Student: The target is an HPt domain-containing protein from Desulfonatronospira: MDKSQAYLENLDKIFSGDKALILKACQSFIKHSKTYMEIIHEAHRHKNGPELKRIAHSFKASFVMFGDADAQNAACDLEKIGADDKWDNCATKIKNFNDQLQNSIYHIQKILDSKFESI

The starting nanobody, numbered sequentially along its chain, is: QVQLQESGGGLVQPGGSLRLSCAASGSSSDLALMGWYRQVPGKERELVATILIDGIELFADSARGRFTISRGNAKNTVYLQMNNLKPEDTAVYYCWSIDSENPGNQTWGQGTQVTVSS

In silico complex, binder last:
Amino acid sequence: MDKSQAYLENLDKIFSGDKALILKACQSFIKHSKTYMEIIHEAHRHKNGPELKRIAHSFKASFVMFGDADAQNAACDLEKIGADDKWDNCATKIKNFNDQLQNSIYHIQKILDSKFESI
Amino acid sequence: QVQLQESGGGLVQPGGSLRLSCAASGSSSDLALMGWYRQVPGKERELVATILIDGIELFADSARGRFTISRGNAKNTVYLQMNNLKPEDTAVYYCWSIDSENPGNQTWGQGTQVTVSS
Repeated sequence: MDKSQAYLENLDKIFSGDKALILKACQSFIKHSKTYMEIIHEAHRHKNGPELKRIAHSFKASFVMFGDADAQNAACDLEKIGADDKWDNCATKIKNFNDQLQNSIYHIQKILDSKFESI
Repeated sequence: QVQLQESGGGLVQPGGSLRLSCAASGSSSDLALMGWYRQVPGKERELVATILIDGIELFADSARGRFTISRGNAKNTVYLQMNNLKPEDTAVYYCWSIDSENPGNQTWGQGTQVTVSS
């Protein structure tokens, strides 16, 4: 199953086929993701464990909405770094998370571009 | 295991207001989504409103502009303020949640009846 189709099926289940609400959820996620990534980088730079944990938890919650287990796990890794205050491989985990996030944004944008007015 | 308890339903005249409350218990982690569905007999449940842990609010078109949603302290309580109620809003309202740690587990409350009638 194509990842965009899998996302759309999960959103459709959660939002009962409300296309306007699905659109708003998708647009909101893309909009906030840039700001949230900036916060992740600042938290890493300053070793701000509580802030990394908070933002990673918010991303994990958002990926529940899309039903993306891989992205959820990547966010969970960052949440754990923030909770444990153990920064040994944080740069590697941030890179992996960002790769997952960009892949997710690509597939979410495909939902928007496929004329979700016809979903 | 998460358990949801709704309150605040009742009978109200058209144009009136009601505030629904839902308290979650039994979760060791924050809930990723909390929200409200409603069901008219003989129809499928439909989403009314949901709120993410970071405060992002999403509304169905039927609720937009008339209803507000908020989380309480500790983020395990959710409120639905319903204003300018119409007969079409008559339904059983269910609190609903998804756990951040176990996203496959949706939890539903027992429901609270809202009746809008002159």

Tutor: All structures and outcomes here are model predictions, untested by experiment.

Student: What does Leu58Phe in the binder's CDR2 do?

Tutor: Predicted affinity is much higher. Leucine lies against the target's Phe15, Lys24 and Ala25. Phenylalanine keeps Phe15 and Ala25 and reaches Ser28 and Met65, so its broad ring probably fills this largely nonpolar patch better. This variant becomes the template.

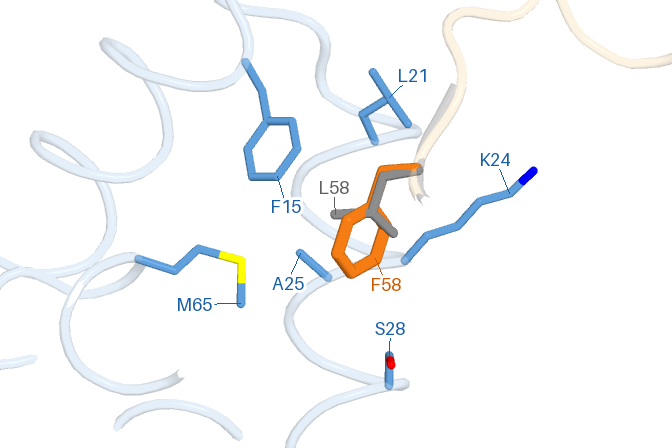
Leu58Phe near the target's Phe15, Ala25 and Met65, with the old side chain gray, the new orange and target residues blue. These views use one predicted model apiece and draw its polar contacts as dashes; the text follows the consensus of the predictions, so the two can differ.

Student: And Leu52Val with Ile56Asp, in the same loop?

Tutor: Predicted binding is far weaker. Position 52 shifts from the target's Ser62 to Ala61, while Asp56 trades packing against His32 for hydrogen bonds to Ser28 and His32. The binder's Asp54 also loses its contacts. The new bonds may not repay the lost nonpolar surface, though neither mutation can be blamed alone.

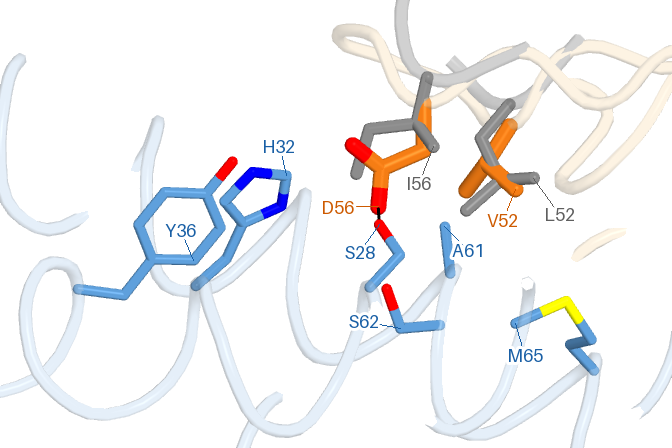
Leu52Val and Ile56Asp with the target's Ser28, His32, Ala61 and Ser62.

Student: What about Ile53Ser and Asp54Ser together?

Tutor: Predicted affinity increases. Ser53 hydrogen-bonds to the target's His57, where isoleucine only packed. Ser54 stays against Ser58 but gives up aspartate's hydrogen bond to Tyr36. Elsewhere, the binder's Asp30 replaces its Glu101 as salt-bridge partner to the target's Lys60. Small polar residues seem to suit this stretch, and both serines join the template.

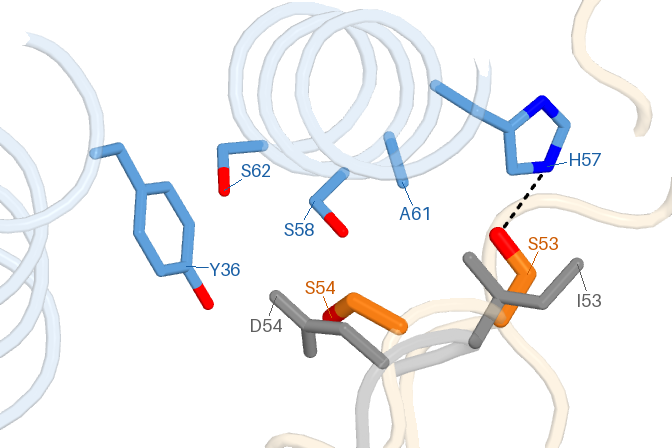
Ile53Ser and Asp54Ser beside the target's Tyr36, His57 and Ser58.

Student: How does Ser53Val compare with that template?

Tutor: It is inferior by the score. Valine touches the target's His57 but has no hydroxyl to bond with it, and the binder's Leu52 loses its packing on Ala61 and Met65. A branched side chain may unsettle the loop, so serine stays.

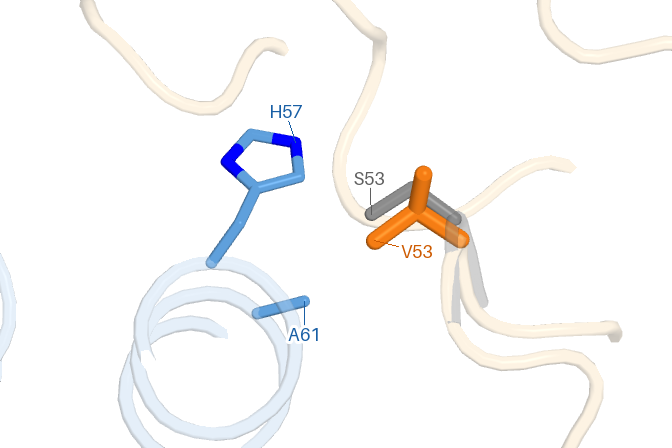
Ser53Val next to the target's His57 and Ala61.

Student: What happens with Leu52Gln?

Tutor: Predicted affinity decreases sharply. Leucine rests on the target's Ala61 and Met65, a nonpolar surface that would plausibly disfavor an amide. The variant has no reliable binding arrangement, so its contacts cannot be described.

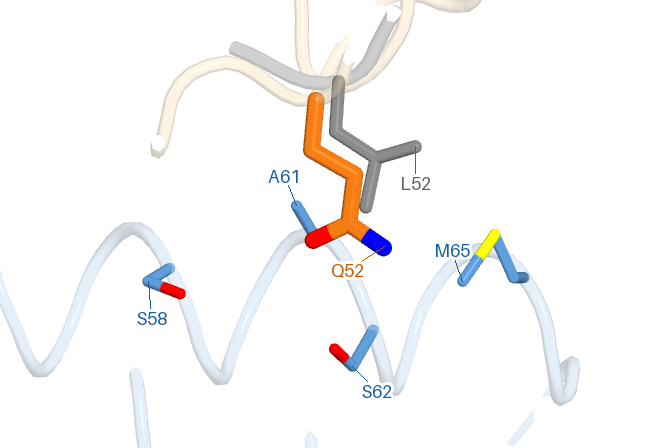
Leu52Gln with the target's Ala61, Ser62 and Met65.

Student: And Phe59Val, further along CDR2?

Tutor: Predicted affinity is essentially unchanged. Either side chain only grazes the target's Leu21, which suggests this position contributes little. The template keeps phenylalanine.

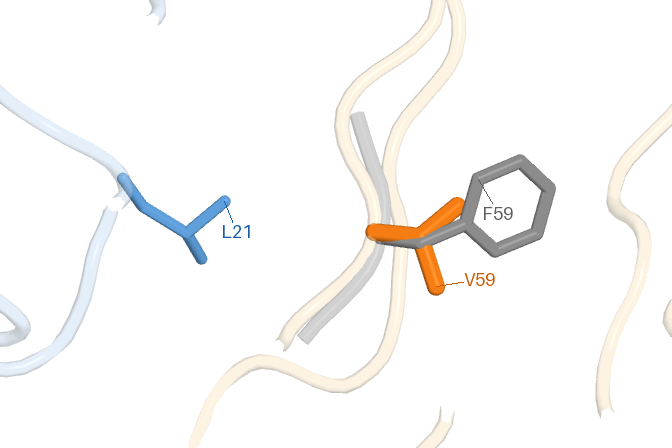
Phe59Val near the target's Leu21.

Student: In CDR1, what does Ala32Ile do?

Tutor: It makes predicted binding much weaker. Alanine sits against the target's Ala61 and Val64. Isoleucine keeps those and adds Lys60, but the binder's Leu33 loses the target's Ile14. I infer that the space fits a methyl group and that extra bulk displaces the neighbors.

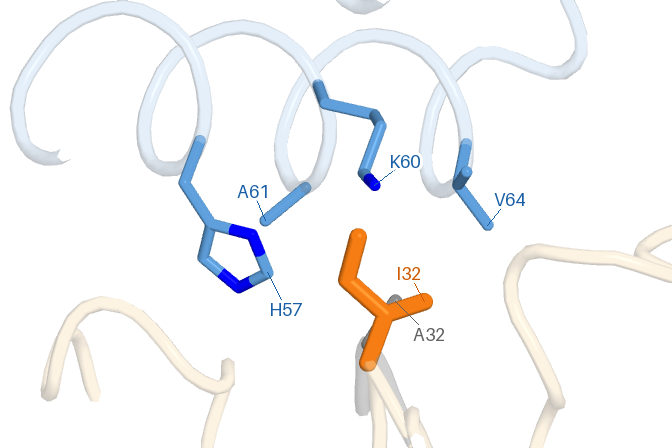
Ala32Ile against the target's Lys60, Ala61 and Val64.

Student: What comes of Ser54Thr?

Tutor: Predicted affinity is far lower. Both residues lie against the target's Ser58, so the contacts don't explain the drop. Threonine's extra methyl might strain the loop, but that is a guess.

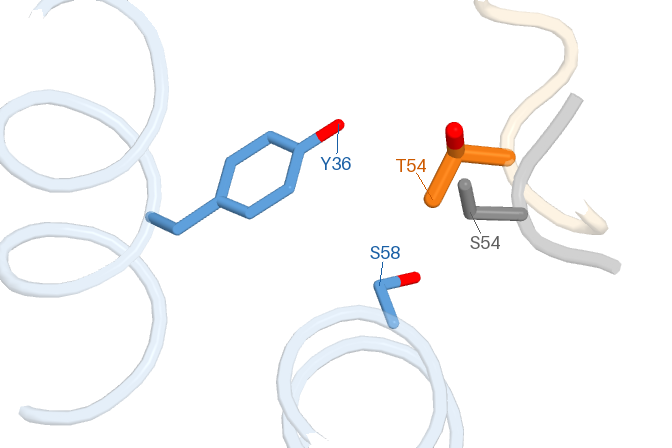
Ser54Thr with the target's Tyr36 and Ser58.

Student: How does Asp30Tyr in CDR1 fare?

Tutor: Predicted binding is weaker. Aspartate hydrogen-bonds to the target's His57 and forms a salt bridge with Lys60, whereas tyrosine merely leans on His57. An uncharged ring seems a poor exchange beside these polar residues.

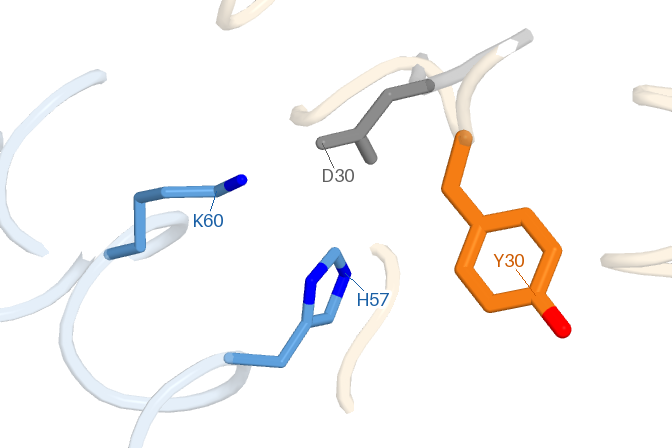
Asp30Tyr beside the target's His57 and Lys60.

Student: What is the effect of Ser54Glu?

Tutor: Predicted affinity decreases steeply. Glutamate still meets the target's Ser58, but the binder's Ser53 loses its hydrogen bond to His57, and its Leu33 comes away from Ile14 and Val64. The longer, charged side chain may disturb how both loops sit.

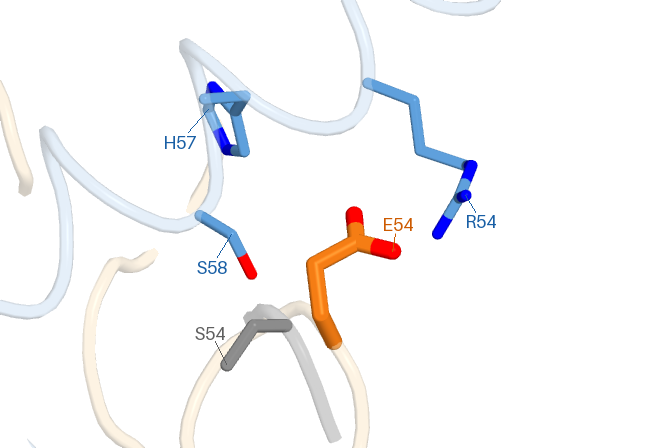
Ser54Glu near the target's Arg54, His57 and Ser58.

Student: And Ser53Arg combined with Ser54Thr?

Tutor: That variant is far inferior by the score. The serines meet the target's His57 and Ser58, but their replacements yield no dependable model of the complex. Thr54 already costs a lot alone, so arginine's share is unknown.

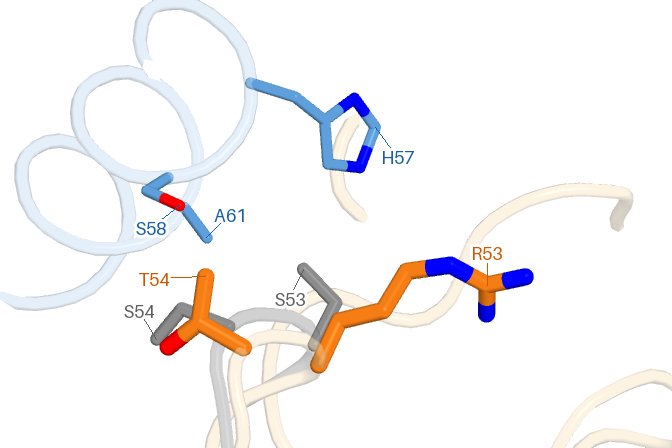
Ser53Arg and Ser54Thr with the target's His57, Ser58 and Ala61.

Student: What about Asp30Glu with Ser53Leu?

Tutor: Predicted binding is much weaker. Glu30 preserves the links to the target's His57 and Lys60 but comes close to its Glu79, a like charge. Leu53 packs against His57 where serine hydrogen-bonded. Repulsion, extra bulk or both could be responsible.

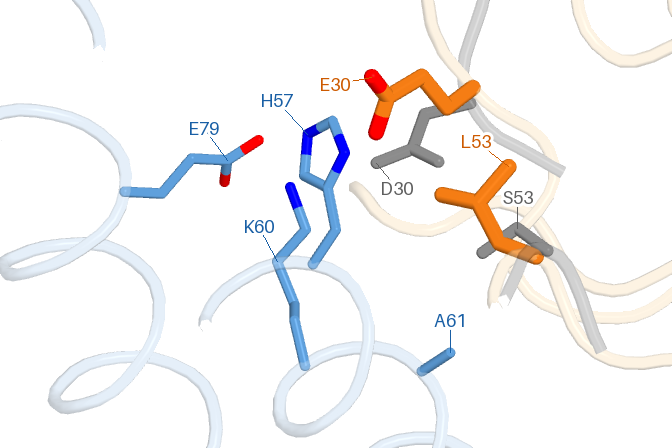
Asp30Glu and Ser53Leu near the target's His57, Lys60 and Glu79.

Student: How does Leu52Asn with Phe58Tyr turn out?

Tutor: Predicted affinity is much lower, and the binder's placement is too uncertain to read contacts. Both mutations add polar groups where the template covers nonpolar residues, including the target's Ala61, Met65 and Phe15. That echoes Leu52Gln, but tyrosine's own effect is unresolved.

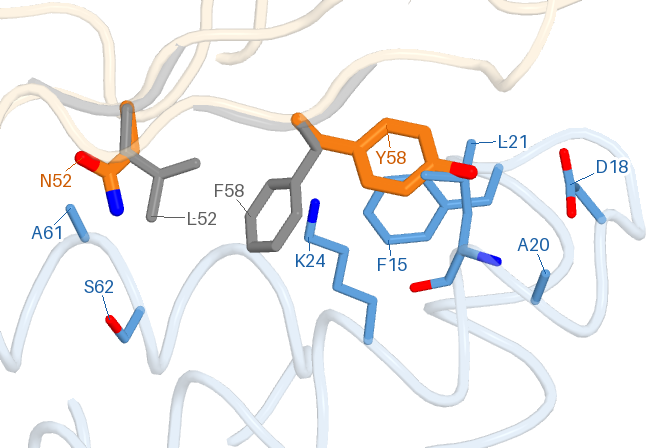
Leu52Asn and Phe58Tyr, laid onto the template's pose, with the target's Phe15, Leu21, Lys24 and Ala61.

Student: What does Leu33Phe in CDR1 do?

Tutor: Predicted affinity decreases greatly. Leucine spans the target's Ile14, Val64 and Met65, and phenylalanine loses Ile14. The binder's Leu52 also leaves Ala61 and Met65, and its Asp30 cedes the Lys60 salt bridge to Glu101. The rigid ring probably fits this cluster poorly.

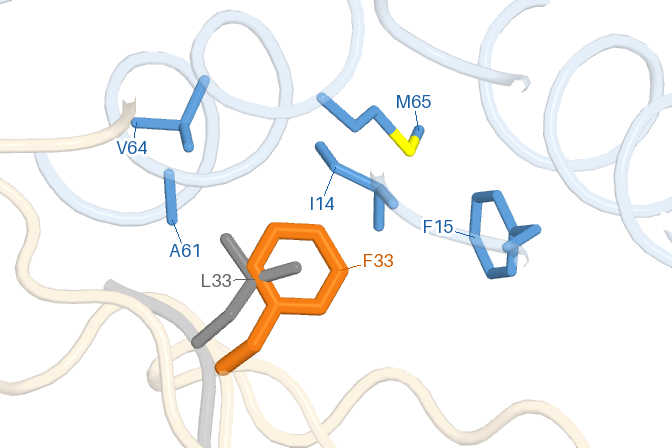
Leu33Phe among the target's Ile14, Val64 and Met65.

Student: And Ser100Phe, in CDR3?

Tutor: Predicted binding is stronger. Serine offers only a backbone hydrogen bond to the target's Gln72. Phenylalanine retains it and lays its ring against His57, Lys60, Ala61 and Val64. This added packing apparently outweighs losing the binder's Asp30 salt bridge and Ser53 hydrogen bond. Phe100 enters the template.

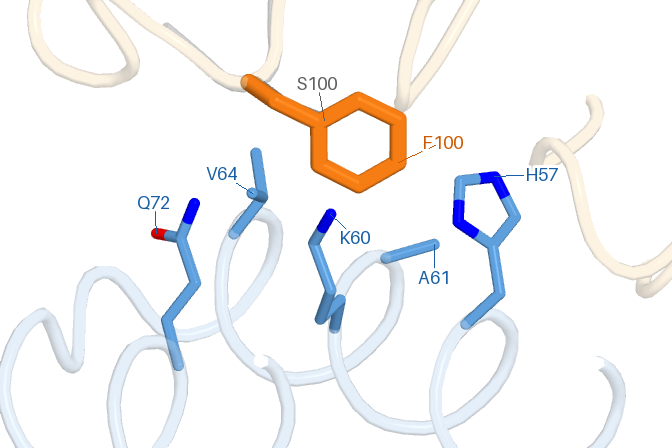
Ser100Phe with the target's His57, Lys60, Ala61, Val64 and Gln72.

Student: On that template, what does Ser54Tyr do?

Tutor: It is far inferior by the score. Tyrosine extends beyond the target's Ser58 to its Arg54 and His57, so touching more is not enough. As with threonine and glutamate, the position may simply tolerate extra size badly.

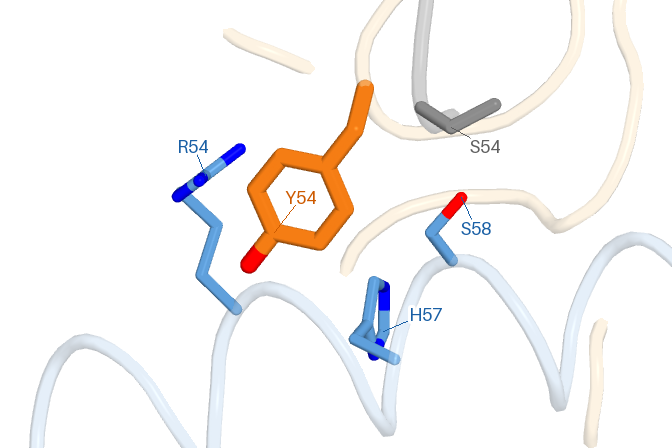
Ser54Tyr beside the target's Arg54, His57 and Ser58.

Student: What about Ser53Lys with Ser54Arg?

Tutor: Predicted affinity is far lower, and the binder sits differently. Ser53 brushes the target's His57 and Ala61, but lysine finds no lasting contact. Arginine only skims His57 and Ser58, where Ser54 rested on Ser58. Long, positive side chains may be unwelcome near the target's own Lys53 and Arg54, though their separate effects are unknown.

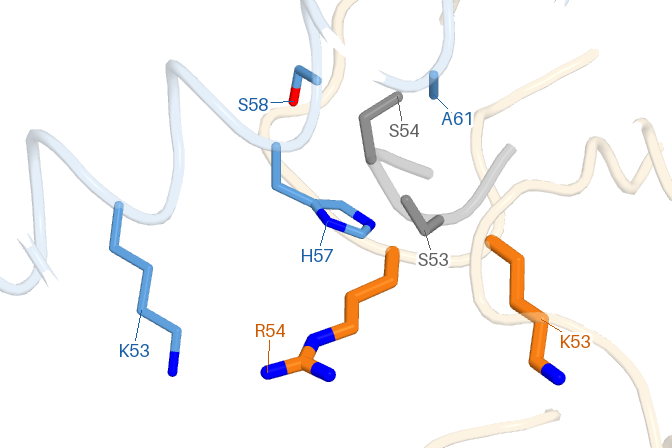
Ser53Lys and Ser54Arg near the target's Lys53, His57, Ser58 and Ala61.

Student: Which design comes out best overall?

Tutor: The one carrying Ile53Ser, Asp54Ser, Leu58Phe and Ser100Phe. Its predicted affinity is much higher than the starting design's, and its interface is modelled with confidence: QVQLQESGGGLVQPGGSLRLSCAASGSSSDLALMGWYRQVPGKERELVATILSSGIEFFADSARGRFTISRGNAKNTVYLQMNNLKPEDTAVYYCWSIDFENPGNQTWGQGTQVTVSS

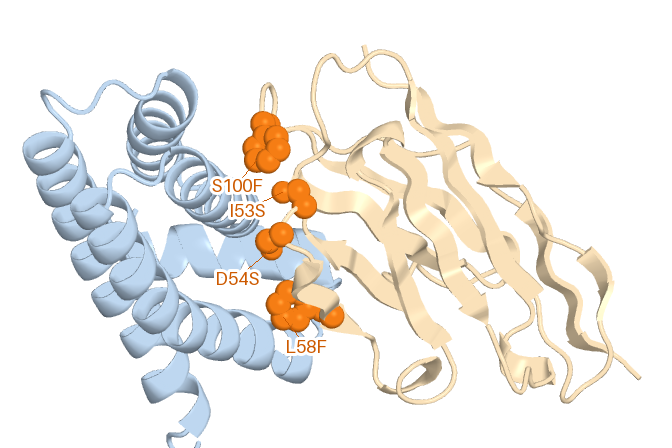
The final complex, with the target pale blue, the binder pale orange and side chains that differ from the start as orange spheres.

Student: So what does this target want from a binder?

Tutor: The predictions favor well-fitted nonpolar packing. Phenylalanine suits binder position 58, against the target's Phe15, Ala25 and Met65, and position 100, against His57, Lys60, Ala61 and Val64. Between them, the binder's Ala32, Leu33 and Leu52 cover the surface formed by Ala61, Val64 and Met65.

At the polar edge, the predictions favor serines at binder positions 53 and 54 and aspartate at 30, near the target's His57 and Ser58. The binder's Ile56 stays on the target's His32. Its Tyr37 bonds to the backbone of the target's Ile14 while its Trp96 and Ile98 pack against that residue, though those three are never varied.

The predictions disfavor extra bulk at binder positions 32, 33, 53 and 54, and polar amides at 52. An added contact appears to help only when the side chain fits and the surrounding nonpolar packing holds.